Binder design against the pentacotripeptide-repeat region of a PRORP domain-containing protein from fabids

Target sequence: MVEASEMVSQFNRFKETGIKLDEACYNIVMNALCKLGEMDGAVALLIEMKGRRTIPDIVSYTTLIHGYCLEGKLNDALSLFHEMKMNGRKPDVVTYNVLVGGFSRNGVVQYNHLRLMYRG

Starting minibinder: SSDDWGNVDPEVVERNKELLRKIHSGEMTVAEARAKLEEMQAESPDQVGLHSFMFRILDVLAQ

Structure prediction before any mutation:
Amino acid sequence: MVEASEMVSQFNRFKETGIKLDEACYNIVMNALCKLGEMDGAVALLIEMKGRRTIPDIVSYTTLIHGYCLEGKLNDALSLFHEMKMNGRKPDVVTYNVLVGGFSRNGVVQYNHLRLMYRG
Amino acid sequence: SSDDWGNVDPEVVERNKELLRKIHSGEMTVAEARAKLEEMQAESPDQVGLHSFMFRILDVLAQ
Repeated sequence: MVEASEMVSQFNRFKETGIKLDEACYNIVMNALCKLGEMDGAVALLIEMKGRRTIPDIVSYTTLIHGYCLEGKLNDALSLFHEMKMNGRKPDVVTYNVLVGGFSRNGVVQYNHLRLMYRG
Repeated sequence: SSDDWGNVDPEVVERNKELLRKIHSGEMTVAEARAKLEEMQAESPDQVGLHSFMFRILDVLAQ
């Protein structure tokens, strides 16, 4: 938790250098935060990307969806999945595999859940 | 210290962004990126805050 807080602080200092950040930079830091178990910080970066006109891509959403799945927060993962589609990002096979894997690991692999993932 | 960001060199920042892009694309492994970052740190030892941040990212990604 201290390590995750320090990483967010350092990323803020990196942003203050005045150089335009792109999706690769955001996605790398999001991935690191997810590995540290700091999902709130990682999701805050997704929101910040939109505010800075750095458009979240499939990797941005899939990274966070995977993070939520690993923590067993399947409803939060599904919310991001729907947001991904609402923002015009078509889920790909990697996205579906992450969700199916998350649901399977948590003992929730049902036709209805898969149908909900497939529909908007 | 790791908080010394007072005199950031834009050229070093751009090199570090390129490193992150290569990791993101899969062009460079975390181990390769770490070796490159060590070279960059030796070349620009005054960029303490920036390189500390970069090393922290690489440490987490490597587990």

All structures and binding effects described here were predicted by computation, and none was measured.

1. I57->F changed a residue in the binder's third helix that only grazed the target's M7, I28 and V29. The prediction put this variant far behind the starting design, and the change was dropped. No reliable bound structure emerged. Despite its light contacts, the isoleucine may occupy a space too tight for an aromatic ring.

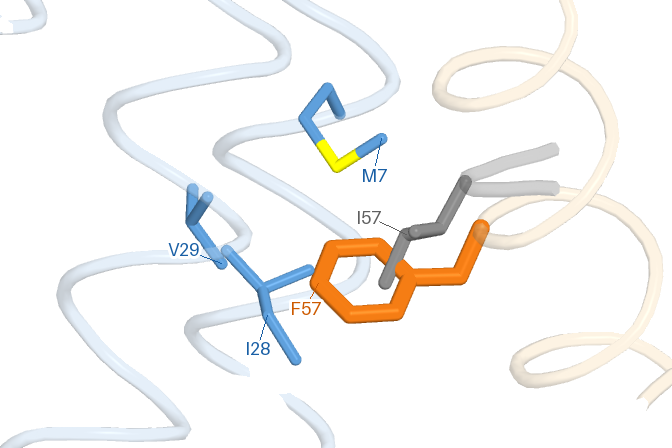
I57->F beside target M7, I28 and V29, with the old side chain in gray, the new one in orange and target residues in blue. The close-ups each come from a single predicted structure, whose polar contacts are dashed; some don't hold up in repeat predictions, and the text doesn't count them.

2. H24->N replaced a histidine in the binder's first helix that lay against target A24, N27 and I28 and hydrogen-bonded to N27. It was predicted to boost binding and became the best design so far. Asparagine kept the hydrogen bond and the packing with A24 and I28, while binder L20 gained contact with target I28 and binder I57 with target M7. The smaller polar group may have let these hydrophobic neighbors settle closer.

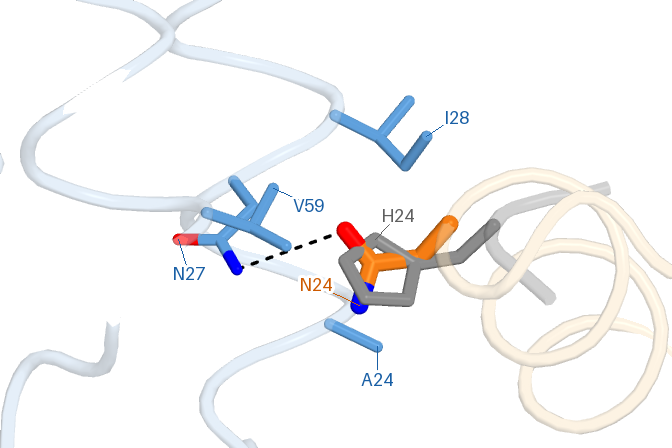
H24->N with target A24, N27, I28 and V59.

3. W5->I altered the binder's N-terminal loop, where tryptophan rested on target R13, F14 and T17. Predicted affinity was far lower than for the best design so far, so tryptophan stayed. The variant could not be placed on the target with confidence. A short, branched side chain probably cannot cover the surface that the broad indole ring spanned.

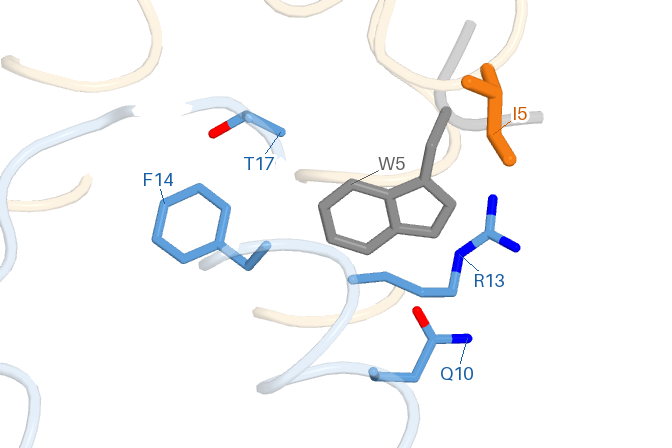
W5->I with target Q10, R13, F14 and T17.

4. V13->L lengthened a side chain in the binder's first helix that touched target F14 and I19. The variant came out ahead in the prediction, making H24->N + V13->L the best design so far. Leucine held both contacts and also reached target T17. Binder L20 picked up target F14, although binder L61 lost target I28. The extra reach likely filled the hydrophobic patch more completely, and leucine also suits a helix better than valine does.

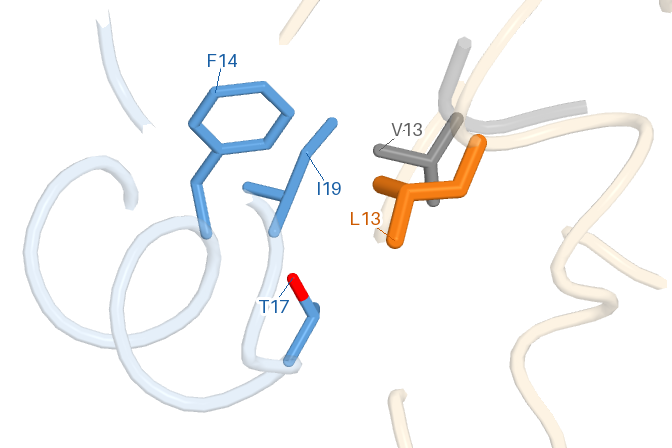
V13->L with target F14, T17 and I19.

5. N16->A trimmed a residue in the binder's first helix that had no lasting contact with the target. The change was predicted to be neutral and was not kept. Alanine also stayed clear of the target. A hydrogen bond appeared between binder S52 and target Q10, without evident benefit.

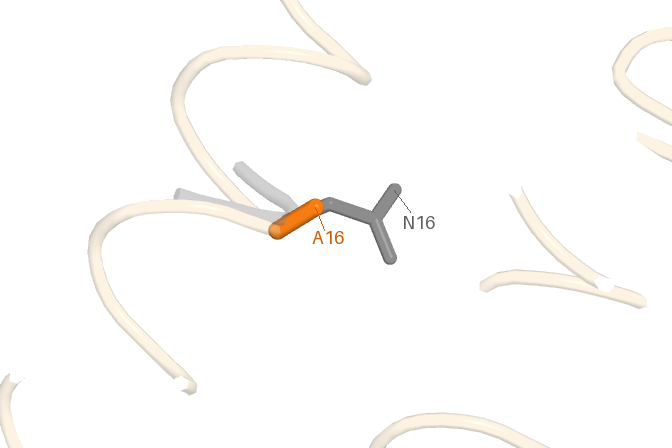
N16->A, with no target residue near enough to draw.

6. E11->K reversed a charge in the binder's first helix, at a position off the interface. Predicted affinity hardly moved, and glutamate was retained. Lysine found no partner either, which probably explains the tolerance. Elsewhere, binder S2 formed a hydrogen bond to target E6.

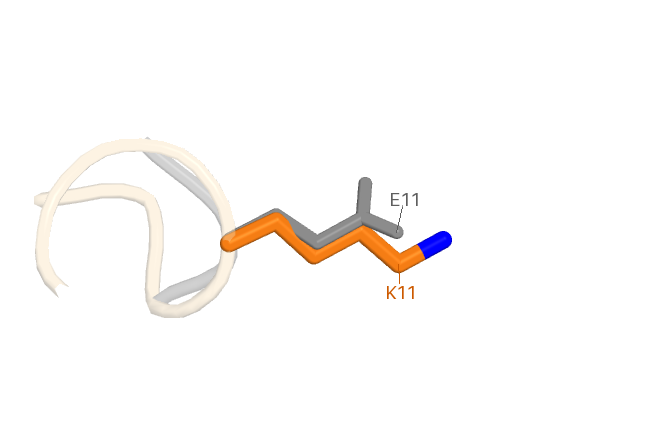
E11->K, with no target residue in range.

7. R15->Q removed a positive charge from the same binder helix, where arginine made no consistent target contact. The variant came out level in the prediction and was set aside. Glutamine likewise did not engage the target, so this charge seems to matter little.

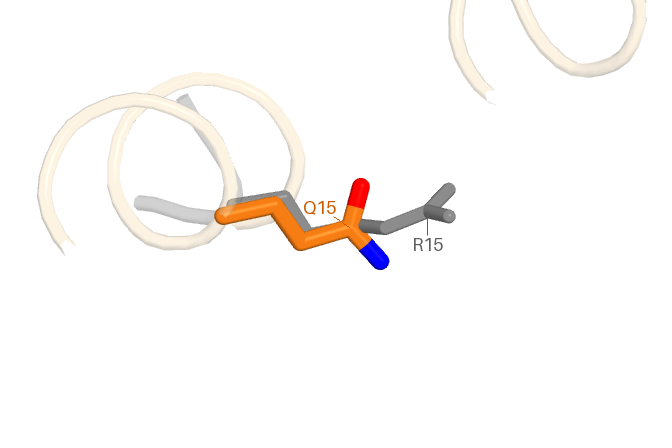
R15->Q, with no target residue nearby.

8. E32->Q neutralized a glutamate in the binder's second helix that did not engage the target. Predicted binding was essentially unchanged, and the best design so far stood. The amide made no stable contact, consistent with a position that lies outside the interface.

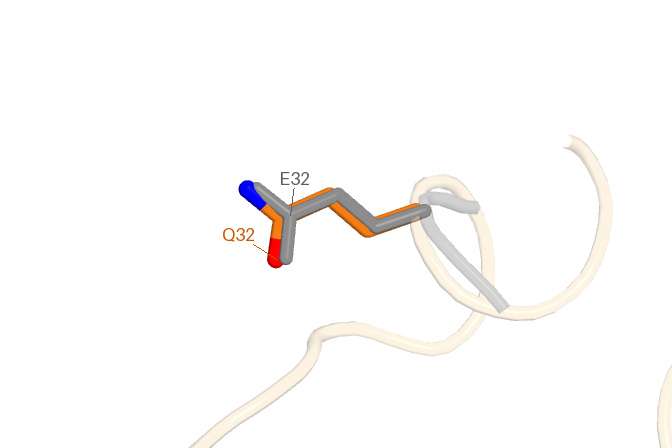
E32->Q, with no target residue close enough to show.

9. K36->R exchanged one basic residue for another in the binder's second helix, where lysine had no regular partner on the target. This was predicted to be neutral and was not adopted. Arginine gained no contact. Binder V8 lost its packing with target T17, apparently at little cost.

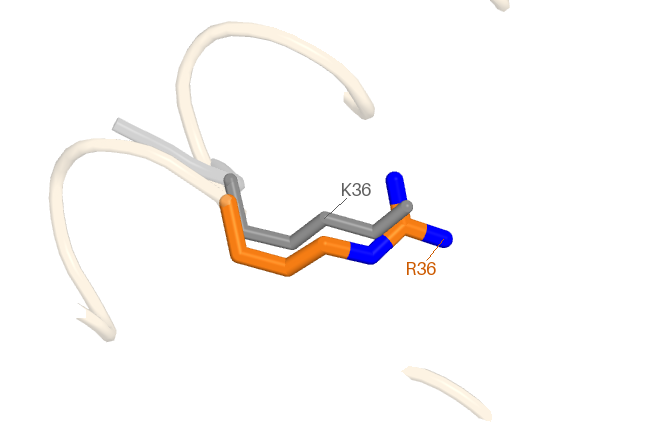
K36->R, with no target residue in its vicinity.

10. S52->E put an acid in the binder's third helix, where serine just brushed target Q10. Predicted affinity was about the same, so serine remained. Glutamate met Q10 just as lightly, while binder R56 came to rest against that residue. The position probably lies at the rim, with room for a longer polar side chain.

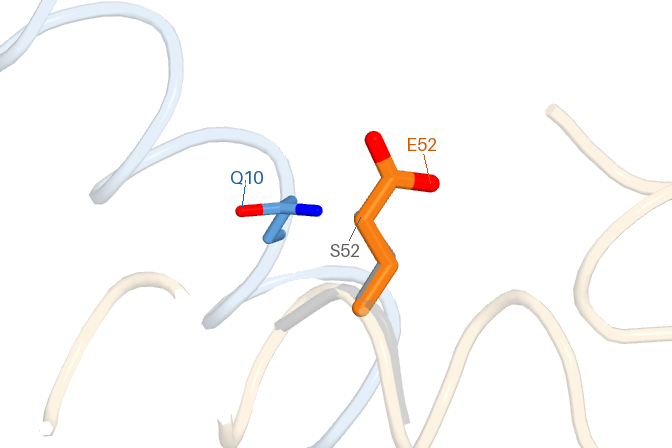
S52->E beside target Q10.

11. L50->M replaced a leucine in the binder's third helix that leaned on target F14. The change was predicted to diminish binding sharply and was discarded. Methionine kept no consistent contact with the target. Although it is also hydrophobic, its flexible, unbranched chain may fit the ring less snugly than leucine did.

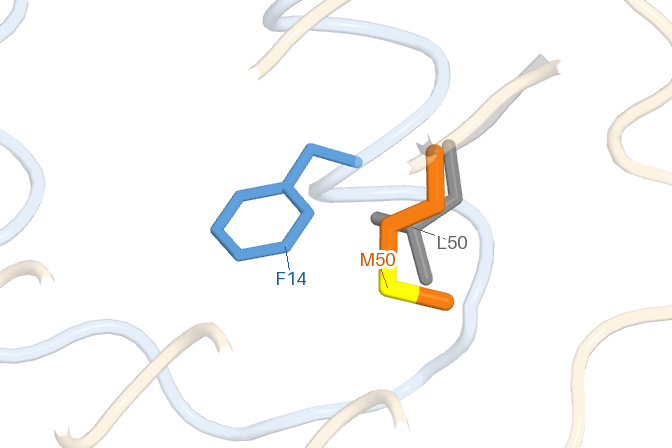
L50->M beside target F14.

12. L61->F enlarged a side chain near the end of the binder's third helix that sat against target N31, A32 and K35. The variant fell far behind in the prediction, and leucine was kept. Phenylalanine touched the same residues, but contacts shifted around the binder's first helix. Binder L13 lost target T17, and binder K17 lost both target I19 and its hydrogen bond to the backbone of target K20. K17 formed a salt bridge with target D22 instead, while binder E14 came close to that like charge and binder V8 gained target I19. The bulkier ring may have nudged the whole binder into a poorer fit.

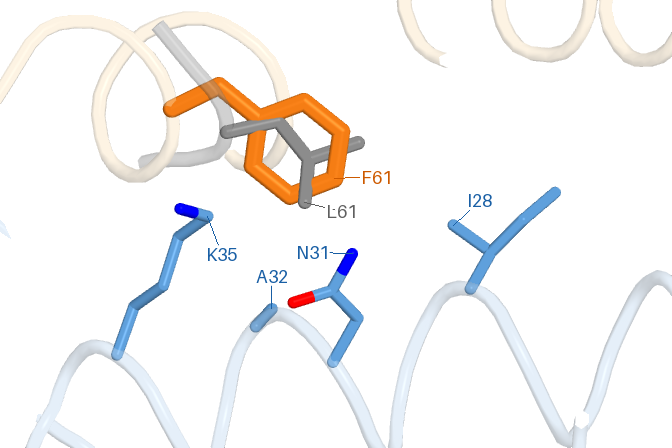
L61->F with target I28, N31, A32 and K35.

13. R56->K changed a basic residue in the binder's third helix that, in the best design so far, formed a salt bridge with target E3 and lay against target M7. It was predicted to be beneficial and was carried forward with H24->N + V13->L. Lysine made its salt bridge with target E6 instead and packed against E6 and target V2, which binder V60 now also touched. The slimmer side chain may have kept a charge pair while letting the target's N-terminus pack closer.

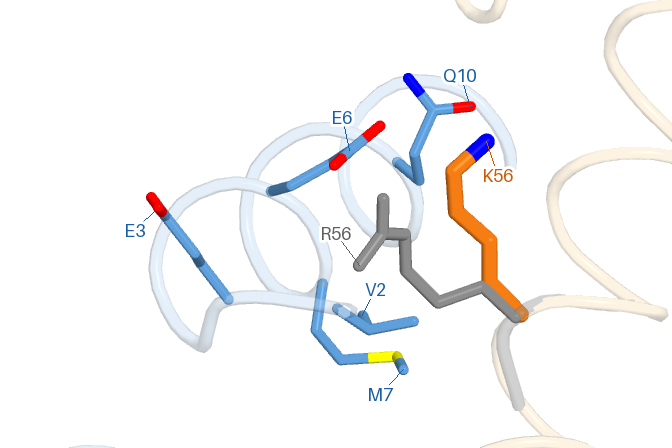
R56->K with target V2, E3, E6, M7 and Q10.

14. L61->E introduced a charge where the binder's leucine now contacted target I28, N31, A32 and K35. This was predicted to be strongly deleterious and was not retained. Glutamate touched and hydrogen-bonded to N31, bonded to the backbone of A32, and used its own backbone to bond to K35, but did not pack with I28. Binder V60 gained target K35, and binder K17 lost target D22. The polar bonds probably could not repay the lost hydrophobic packing and the cost of partly burying a charge. Together with L61->F, this suggests that both size and nonpolar character matter here.

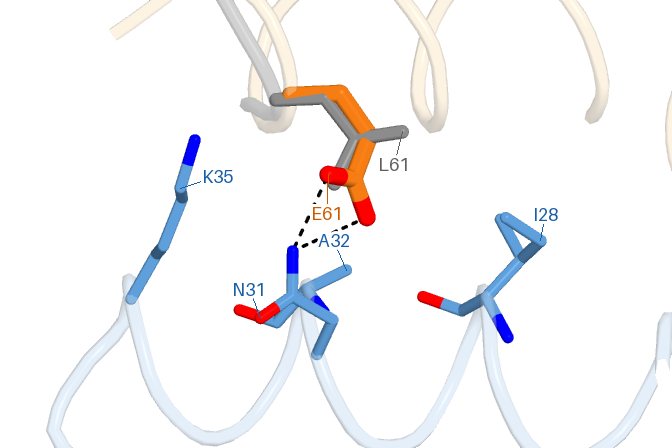
L61->E with target I28, N31, A32 and K35.

15. E14->T shortened a residue in the binder's first helix that skimmed target I19. The prediction showed no real difference, and the change was left out. Threonine made no persistent contact, while binder V60 gained target K35. The glutamate's faint contact presumably contributed little.

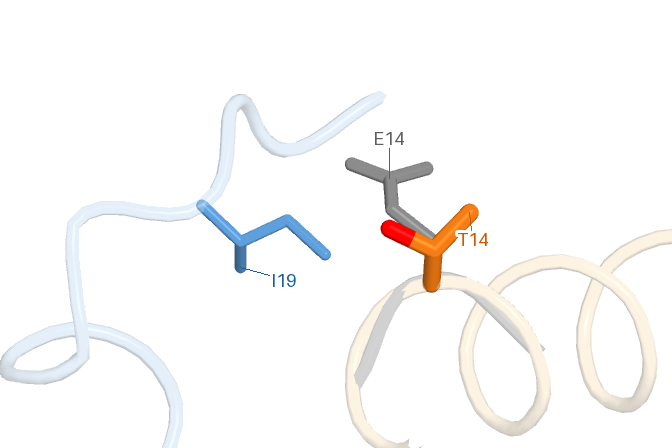
E14->T near target I19.

16. F53->V removed an aromatic ring from the binder's third helix that nestled against target Q10, F11 and F14. Predicted affinity dropped steeply, so phenylalanine stayed. No dependable binding arrangement was found. Valine is probably too small to fill the space beside the target's two aromatic rings.

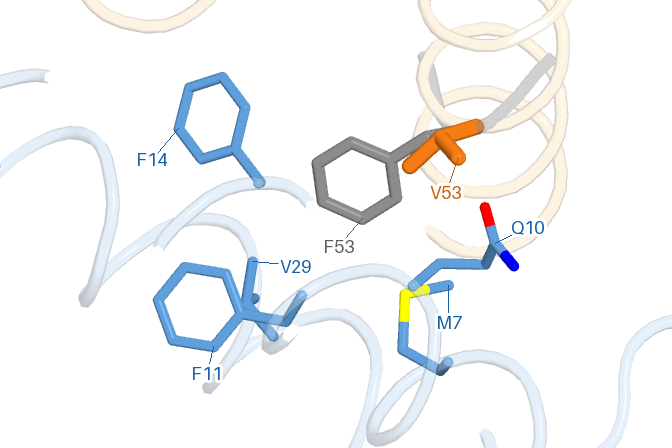
F53->V laid onto the earlier design's pose, with target M7, Q10, F11, F14 and V29.

The best design overall combined V13->L + H24->N + R56->K. It came out far ahead of the starting design in the prediction, with a confidently modelled interface.

Final minibinder: SSDDWGNVDPEVLERNKELLRKINSGEMTVAEARAKLEEMQAESPDQVGLHSFMFKILDVLAQ

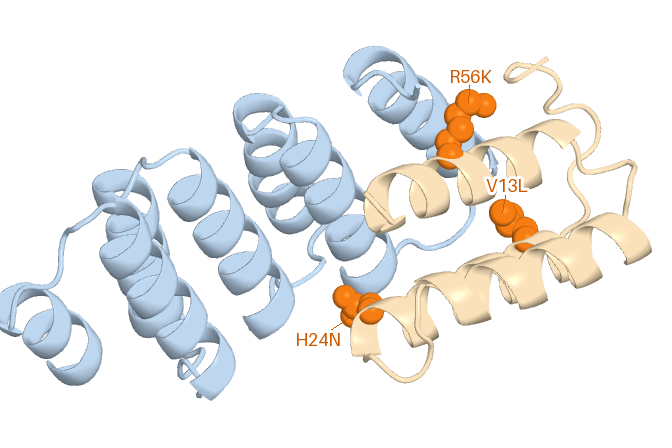
The whole final complex, with the target in pale blue, the binder in pale orange and the side chains that differ from the start as orange spheres.

The predictions favor close hydrophobic cover of target F14 and its neighbors. The binder supplied this with aromatic rings at W5 and F53 and leucines at 13, 20 and 50. A second patch, around target I28 and A32, was covered by binder L20, I23, V60 and L61, with I57 nearby on target M7. Of these positions, 20, 23 and 60 were never varied.

At the edges, the predictions favor asparagine at binder position 24, hydrogen-bonded to target N27, and lysine at 56, paired with target E6. They argue against shrinking the rings at binder positions 5 and 53, or placing phenylalanine at 57 or 61, methionine at 50 or glutamate at 61. The changes tried at binder positions 11, 14, 15, 16, 32, 36 and 52, all with little or no target contact, left predicted binding about the same.